A leucine on a strand of the target, an RTX toxin-activating lysine-acyltransferase, lies where the CDR loops of the starting nanobody converge. The structures and binding changes described here are a computational model's predictions, not observations.

Target sequence: MHFGNLEIIAPEQFDEPWNEATVFGSAVWLWMQSAVHRDAPLHTLSALLLPAIKQRQFMLASEQGTPVFYMAWMNLSAEAERRYLDNPPVCMPEADWNSGERLWISDWVAPFGHTRQLSKLVLGRLWAQRIGRHLGHRGNERGLSVKTWQGIGVLPAEARAWFATHPLLQVS

Starting nanobody: QLQLVESGGGLVQAGGSMRLSCAASRNIVYYIMGWHRQAPGKQRELVAKIKADVTDYADSVKGRFTISRDNTKNTVYLQMNSLKVEDTAVYYCAAVGFFGGEDYWGQGTQVTVSS

In silico complex, binder last:
């Protein structure tokens, strides 16, 4: 699939041929360009990258054949969400990655500045009807916090209702 | 690579309060930070941990202890209120990266609660 100058591999959304090893290699390539990810131990990559890739819970964008963006997500039960929030993702059992209805962006790798463009694709098109959470920055000095998002097709009242029935149990 | 140094321990009367600090040698935003304790003759146990802005506590300290962090100072705190004699232990700061890897530990600070 194409979005402007980007070639998109997103197996959940499009039934186009793709290669697991190519996507894995591209994700590792992008991790090496990211200060947040580059120091991850090699032996953790199978637990951190493969569950999403094998379950088709990822998107890869390339520009002129070069990977520029990778994202992955989890579909969590309430129990799996608690484990995610209490532990490093490497500790998550593979089954947790698709265990329920609570959608979390687990990885967002945009080392070359594509976040605004890909956010428009994801929230404006691919996930226009989806609601979820992620760990995001609150500003320079406050570090990460749990943040919510919703696709452009979700009414604010619908989003409020959904989060009210799916509260984050351990937020303090 | 990541060095953790605890401070703030000492002697306190039962019912009192104390705040522990853990200074990290580098940015801690992408780390799960925690406090553990080990009483004499006992195994080390988790007291509190914080991932992003989400906290978790051992049942024995819920409502009495509060973990917090100041990312601009690379520092984690444990505010301990309503201290009991059974809270007497060496308290250790710990860190694990979001992407796994080695656990990092401080050398510990002694907390002694007298009756």
């Amino acid at each position: 699939m194409h979005f402007g100058n980007l070639e998109i591999i997103a197996p959940e959304q499009f039934d186009e041929p793709w290669n697991e090893a190519t996507v894995f290699g591209s994700a590792v390539w992008l991790w090496m360009q990211s200060a947040v990810h580059r120091d991850a131990p090699l032996h953790t990559l199978s637990a951190l990258l493969l569950p999403a890739i094998k379950q088709r819970q990822f998107m890869l964008a390339s520009e002129q054949g070069t990977p520029v963006f990778y994202m992955a997500w989890m579909n969590l039960s309430a129990e799996a969400e608690r484990r995610y929030l209490d532990n490093p993702p490497v500790c998550m059992p593979e089954a947790d990655w698709n265990s329920g209805e609570r959608l979390w962006i687990s990885d967002w790798v945009a080392p070359f500045g594509h976040t605004r463009q890909l956010s428009k694709l994801v929230l404006g098109r691919l996930w226009a009807q989806r609601i979820g959470r992620h760990l995001g920055h609150r500003g320079n000095e406050r570090g990460l916090s749990v943040k919510t998002w919703q696709g452009i097709g979700v009414l604010p009242a619908e989003a409020r209702a959904w989060f009210a029935t799916h509260p984050l149990l351990q937020v303090s | 690579q990541l060095q953790l140094v605890e401070s703030g321990g000492g002697l306190v009367q039962a019912g009192g309060s104390m705040r522990l600090s853990c200074a990290a040698s580098r940015n801690i935003v992408y780390y799960i930070m925690g406090w553990h304790r080990q009483a004499p003759g006992k195994q080390r146990e988790l007291v509190a941990k914080i991932k992003a802005d989400v906290t978790d506590y051992a049942d024995s300290v819920k409502g009495r202890f509060t973990i917090s962090r100041d990312n601009t100072k690379n520092t984690v705190y444990l505010q301990m209120n309503s201290l009991k004699v059974e809270d007497t232990a060496v308290y250790y700061c710990a860190a694990v990266g979001f992407f796994g890897g080695e656990d990092y530990w401080g050398q510990g600070t002694q907390v002694t609660v007298s009756s």

That leucine is target L144. Binder CDR2 also meets the target stretch from Y84 to N87, while CDR3 reaches a largely nonpolar patch around target V36, A40 and L48. Each trial is compared with the reference, the best design so far, beginning with this nanobody. All substitutions are in the binder.

## Trial 1

A52I+F99Y is predicted to be very harmful. In the reference, A52 of CDR2 rests against target L144, and F99 of CDR3 sits among target W31, V36, H37, A40 and L48. The variant has no reliable pose, so crowding by isoleucine and burial of the tyrosine hydroxyl are only possible explanations.

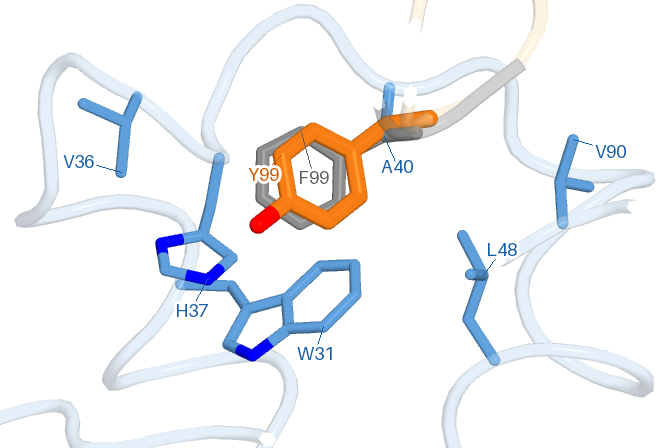
F99Y near target W31, V36, H37 and L48, with the old side chain gray, the new one orange and target residues blue. In every panel, a dashed line is a polar contact in that particular model; a bond that most other predictions lack is treated as absent in the text.

## Trial 2

The prediction for K51Y+T55S is severe harm. Binder K51 hydrogen-bonds to the backbone of target Y84 and N87, whereas T55, also in CDR2, only grazes target Q170 and S172. The variant cannot be placed with confidence, but losing the lysine's amino group seems the likelier cause.

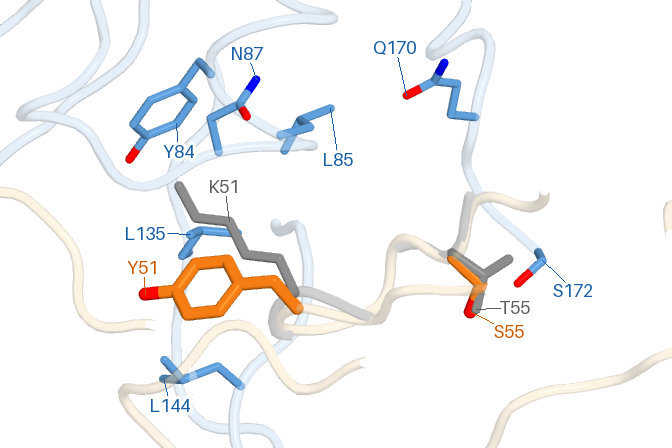
K51Y+T55S laid onto the earlier design's pose, near target Y84, N87, Q170 and S172.

## Trial 3

T55R+D56N is predicted to be helpful, and both substitutions enter the reference. Binder D56 in CDR2 holds a negative charge close to target D86. Neutral N56 instead hydrogen-bonds to that aspartate and touches target V171, which R55 merely brushes. Trading repulsion for a hydrogen bond plausibly explains the gain, though neither substitution is tested alone.

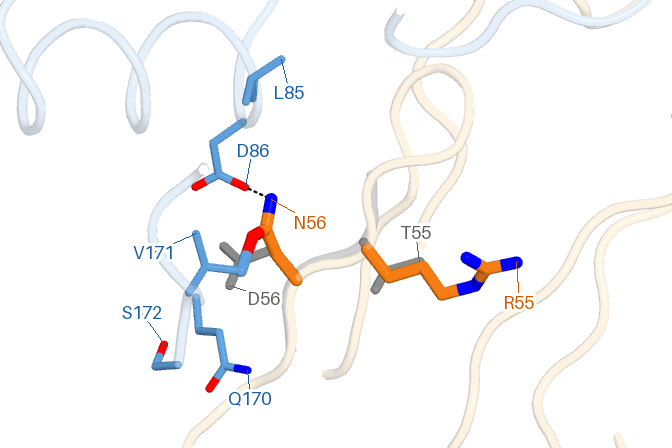
T55R+D56N with target L85, D86 and V171.

## Trial 4

K49N+F98S is predicted to be strongly harmful. In the reference, K49 of CDR2 forms a salt bridge with target D86 and hydrogen-bonds to its backbone, while F98 of CDR3 lies against target P89 and L144. The shorter, polar replacements may reach neither site, but there is no dependable pose to check.

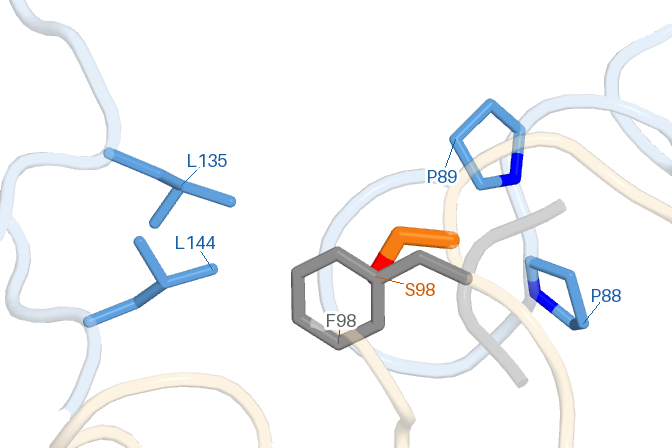
F98S beside target P88, P89, L135 and L144.

## Trial 5

R55T+G97S is helpful in the prediction and gives the new reference, which differs from the start by D56N+G97S. The restored T55 makes no lasting target contact, and S97 in CDR3 skims target P88 just as glycine does. These contacts do not explain the gain. Elsewhere, binder A52 now touches target L135, and binder F98 forms a backbone-to-backbone hydrogen bond with target V90, so the loops may settle differently.

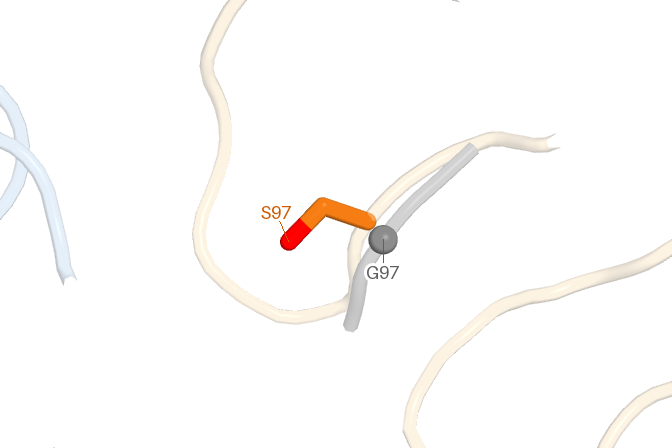
G97S, with no target residue close enough to be drawn.

## Trial 6

Substantial harm is predicted for A52Y+F98Y. The small binder A52 fits against target L135 and L144, and the F98 ring meets target P89 and L144. Tyrosines add bulk at the first position and a hydroxyl at the second. Either could disturb this nonpolar surface, and no trustworthy pose emerges to distinguish them.

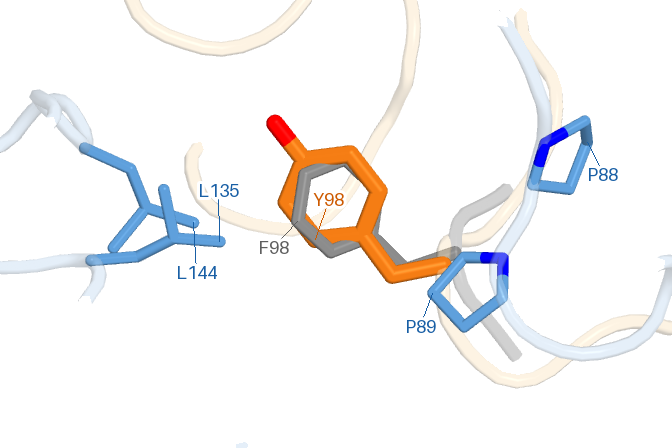
F98Y with target P88, P89, L135 and L144.

## Trial 7

K51V+S97G is predicted to be very harmful. Valine's side chain cannot donate the hydrogen bonds that K51 gives to the backbone of target Y84 and N87. The variant's placement is uncertain, but earlier designs accommodate G97, which points toward the lost lysine.

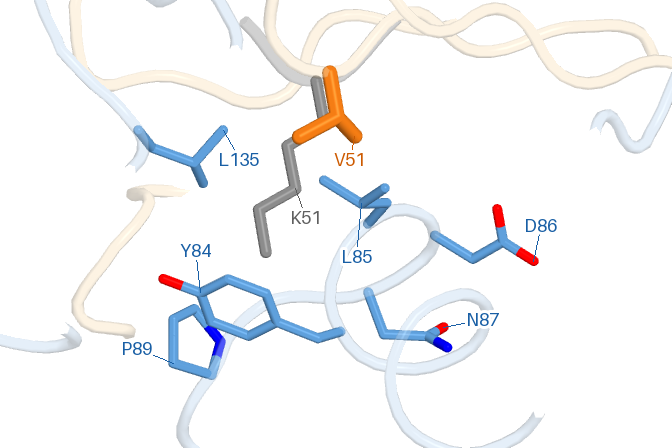
K51V near target Y84, L85, D86 and N87.

## Trial 8

Y30F+F98L comes out as harmful in the prediction. In CDR1, F30 keeps the contacts with target V36 and L144 and touches target H137, but lacks the hydroxyl to hydrogen-bond with it. Binder L98 hardly reaches target P89 and L144, and its backbone bond to target V90 is gone. Both losses may contribute.

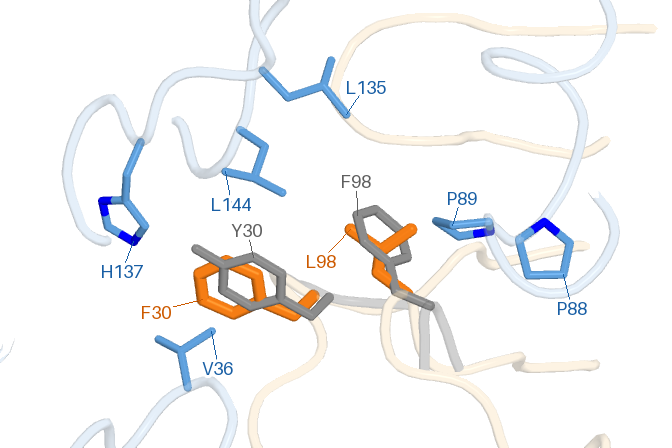
Y30F+F98L among target V36, P89, H137 and L144.

## Trial 9

Y30V+F99L is predicted to be highly harmful. It removes the binder ring that spans target V36, H137 and L144, along with the ring in the patch around target A40 and L48. Smaller aliphatic side chains probably fill these spaces poorly, although the model settles on no convincing pose.

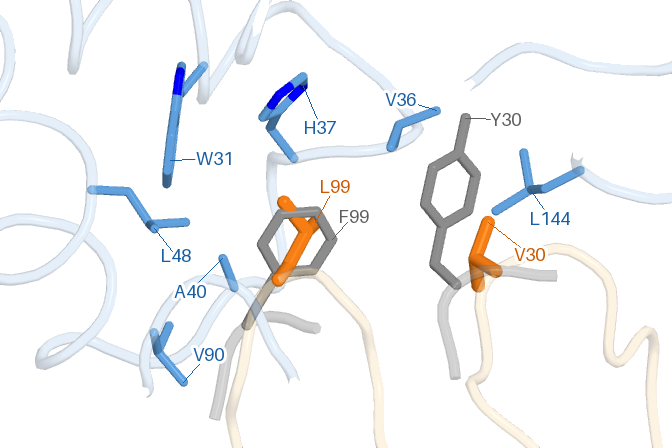
Y30V+F99L with target W31, V36, H37, L48 and L144.

## Trial 10

For K49N+F99E, the predicted harm is large. Binder N49 loses the hydrogen bond to the target D86 backbone, and E99 keeps only target A40 from the phenylalanine's surroundings. A carboxylate is costly to strip of water, so it likely suits this nonpolar patch badly. The backbone bond between binder F98 and target V90 also disappears.

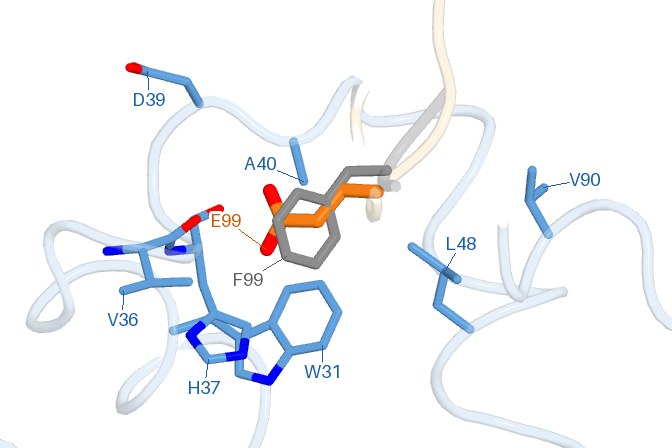
F99E near target V36, H37, D39, A40 and L48.

## Trial 11

K49R+F98I is predicted to be harmful. Binder R49 keeps the positive charge yet only grazes target D86 and N87, suggesting that lysine's geometry matters too. Branched I98 sits loosely by target P88, P89 and L144, without the bond to V90. Binder Y30 also loses its hydrogen bond to target H137.

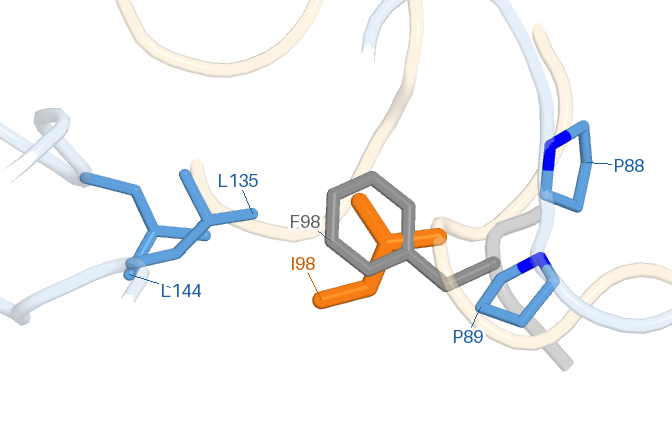
F98I beside target P88, P89, L135 and L144.

## Trial 12

The model predicts F98L+G100A to be harmful. In CDR3, A100 makes firmer contact with target P41 than glycine does, but L98 again loosens from target P89 and L144 and gives up the V90 bond. The resemblance to trial 8 suggests that leucine is a poor stand-in for a broad, flat ring here.

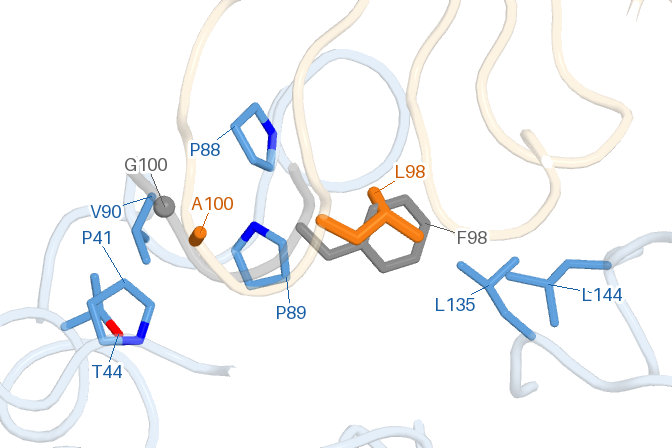
F98L+G100A with target P41, T44, P89, V90 and L144.

## Trial 13

I32V+F98W is predicted to be helpful, and the pair is carried into the reference. Binder W98 retains the contacts with target P89 and L144 and the backbone bond to V90, and extends to L135. In CDR1, the smaller V32 stays against target P88 but leaves N87, which now hydrogen-bonds with binder K49.

Binder A52 loses target L135, and binder D53 loses its bond to the target V146 backbone. Wider nonpolar coverage by the indole may outweigh these losses, but its share cannot be separated from valine's.

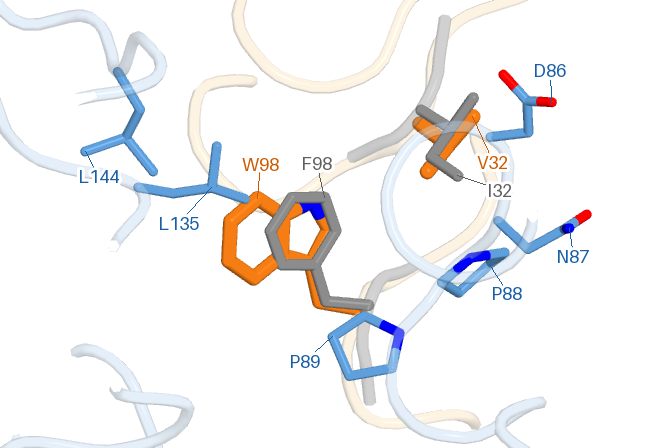
I32V+F98W among target N87, P88, P89, L135 and L144.

## Trial 14

A52Y+W98F is predicted to be severely harmful. Binder Y52 lies against target L135, G136 and L144, while F98 keeps only target P89 and the V90 bond. Binder Y30 loses target H137 and L144, binder N56 loses its bond to target D86, and framework residues R69 and N71 meet L144 instead. Since F98 serves in earlier references, the bulky tyrosine probably forces this rearrangement.

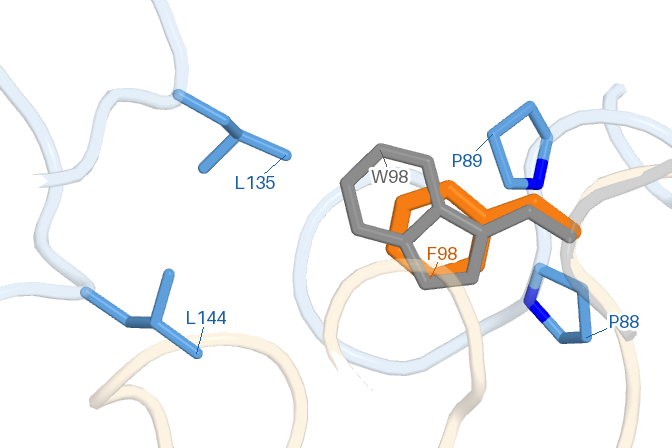
W98F with target P88, P89, L135 and L144.

## Trial 15

Harm is predicted for K51H+V54I. Binder H51 hydrogen-bonds to the backbone of target L85 instead of Y84 and N87, while I54 in CDR2 touches L85 much as valine does. The shorter histidine seems unable to reproduce lysine's hold on the end of this target helix.

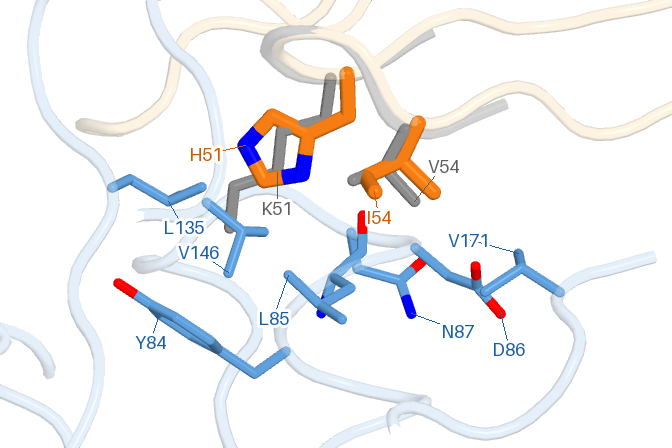
K51H+V54I near target Y84, L85, N87 and V146.

## Trial 16

K51R+F99W is predicted to be very harmful. Binder R51 preserves the backbone bonds to target Y84 and N87 and adds nonpolar contact with Y84 and P89. Binder W99 spreads onto target P41 and T44, and its backbone hydrogen bond shifts from T44 to H43. Framework T72 loses target E141. The contacts do not explain so large a drop, though the bigger side chains may introduce strain.

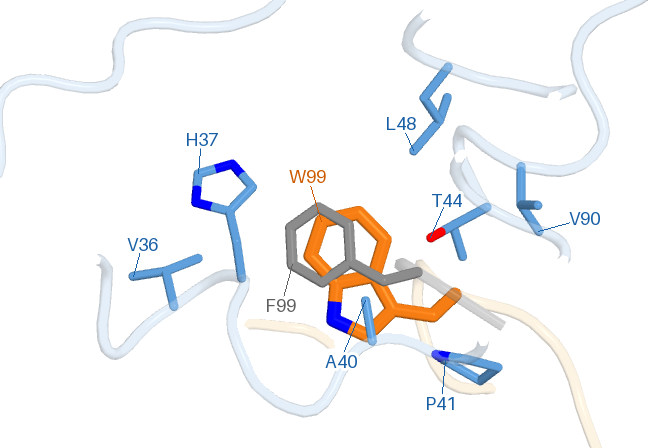
F99W among target V36, H37, A40, P41, T44 and L48.

## The resulting design

The best design overall is that of trial 13. It carries I32V+D56N+G97S+F98W, is predicted to be far better than the start, and has a confidently modelled interface.

Final sequence: QLQLVESGGGLVQAGGSMRLSCAASRNIVYYVMGWHRQAPGKQRELVAKIKADVTNYADSVKGRFTISRDNTKNTVYLQMNSLKVEDTAVYYCAAVSWFGGEDYWGQGTQVTVSS

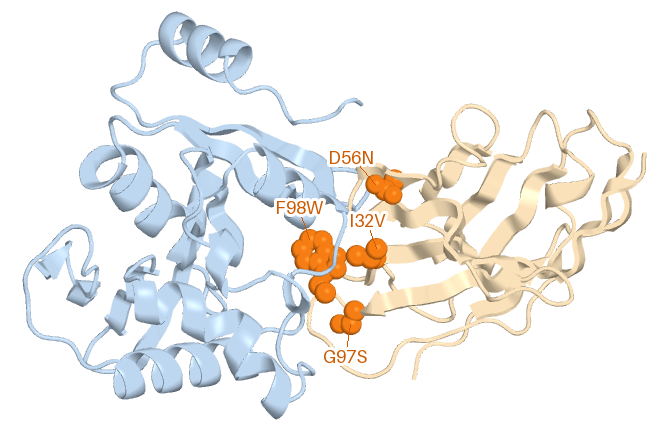
The whole final complex, with the target pale blue, the binder pale orange and side chains that differ from the start as orange spheres.

## What the target wants

The predictions favor aromatic side chains in CDR3: tryptophan at binder position 98, across target P89, L135 and L144, and phenylalanine at 99, against target V36, H37, A40 and L48. In CDR1, they favor tyrosine at 30, which combines nonpolar contact with a hydrogen bond to target H137.

In CDR2, they favor lysines at 49 and 51 to bond with the backbone of target Y84, D86 and N87, a small residue at 52 beside target L144, and neutral asparagine at 56 facing target D86. Binder V32 and S97 accompany gains, but their separate value is unknown.

Because every trial pairs substitutions, the cautions are inferences. The predictions argue against negative charge at binder 56 or 99, bulk at 52, small or aliphatic residues at 98, and replacing either lysine or F99, even with a close chemical relative.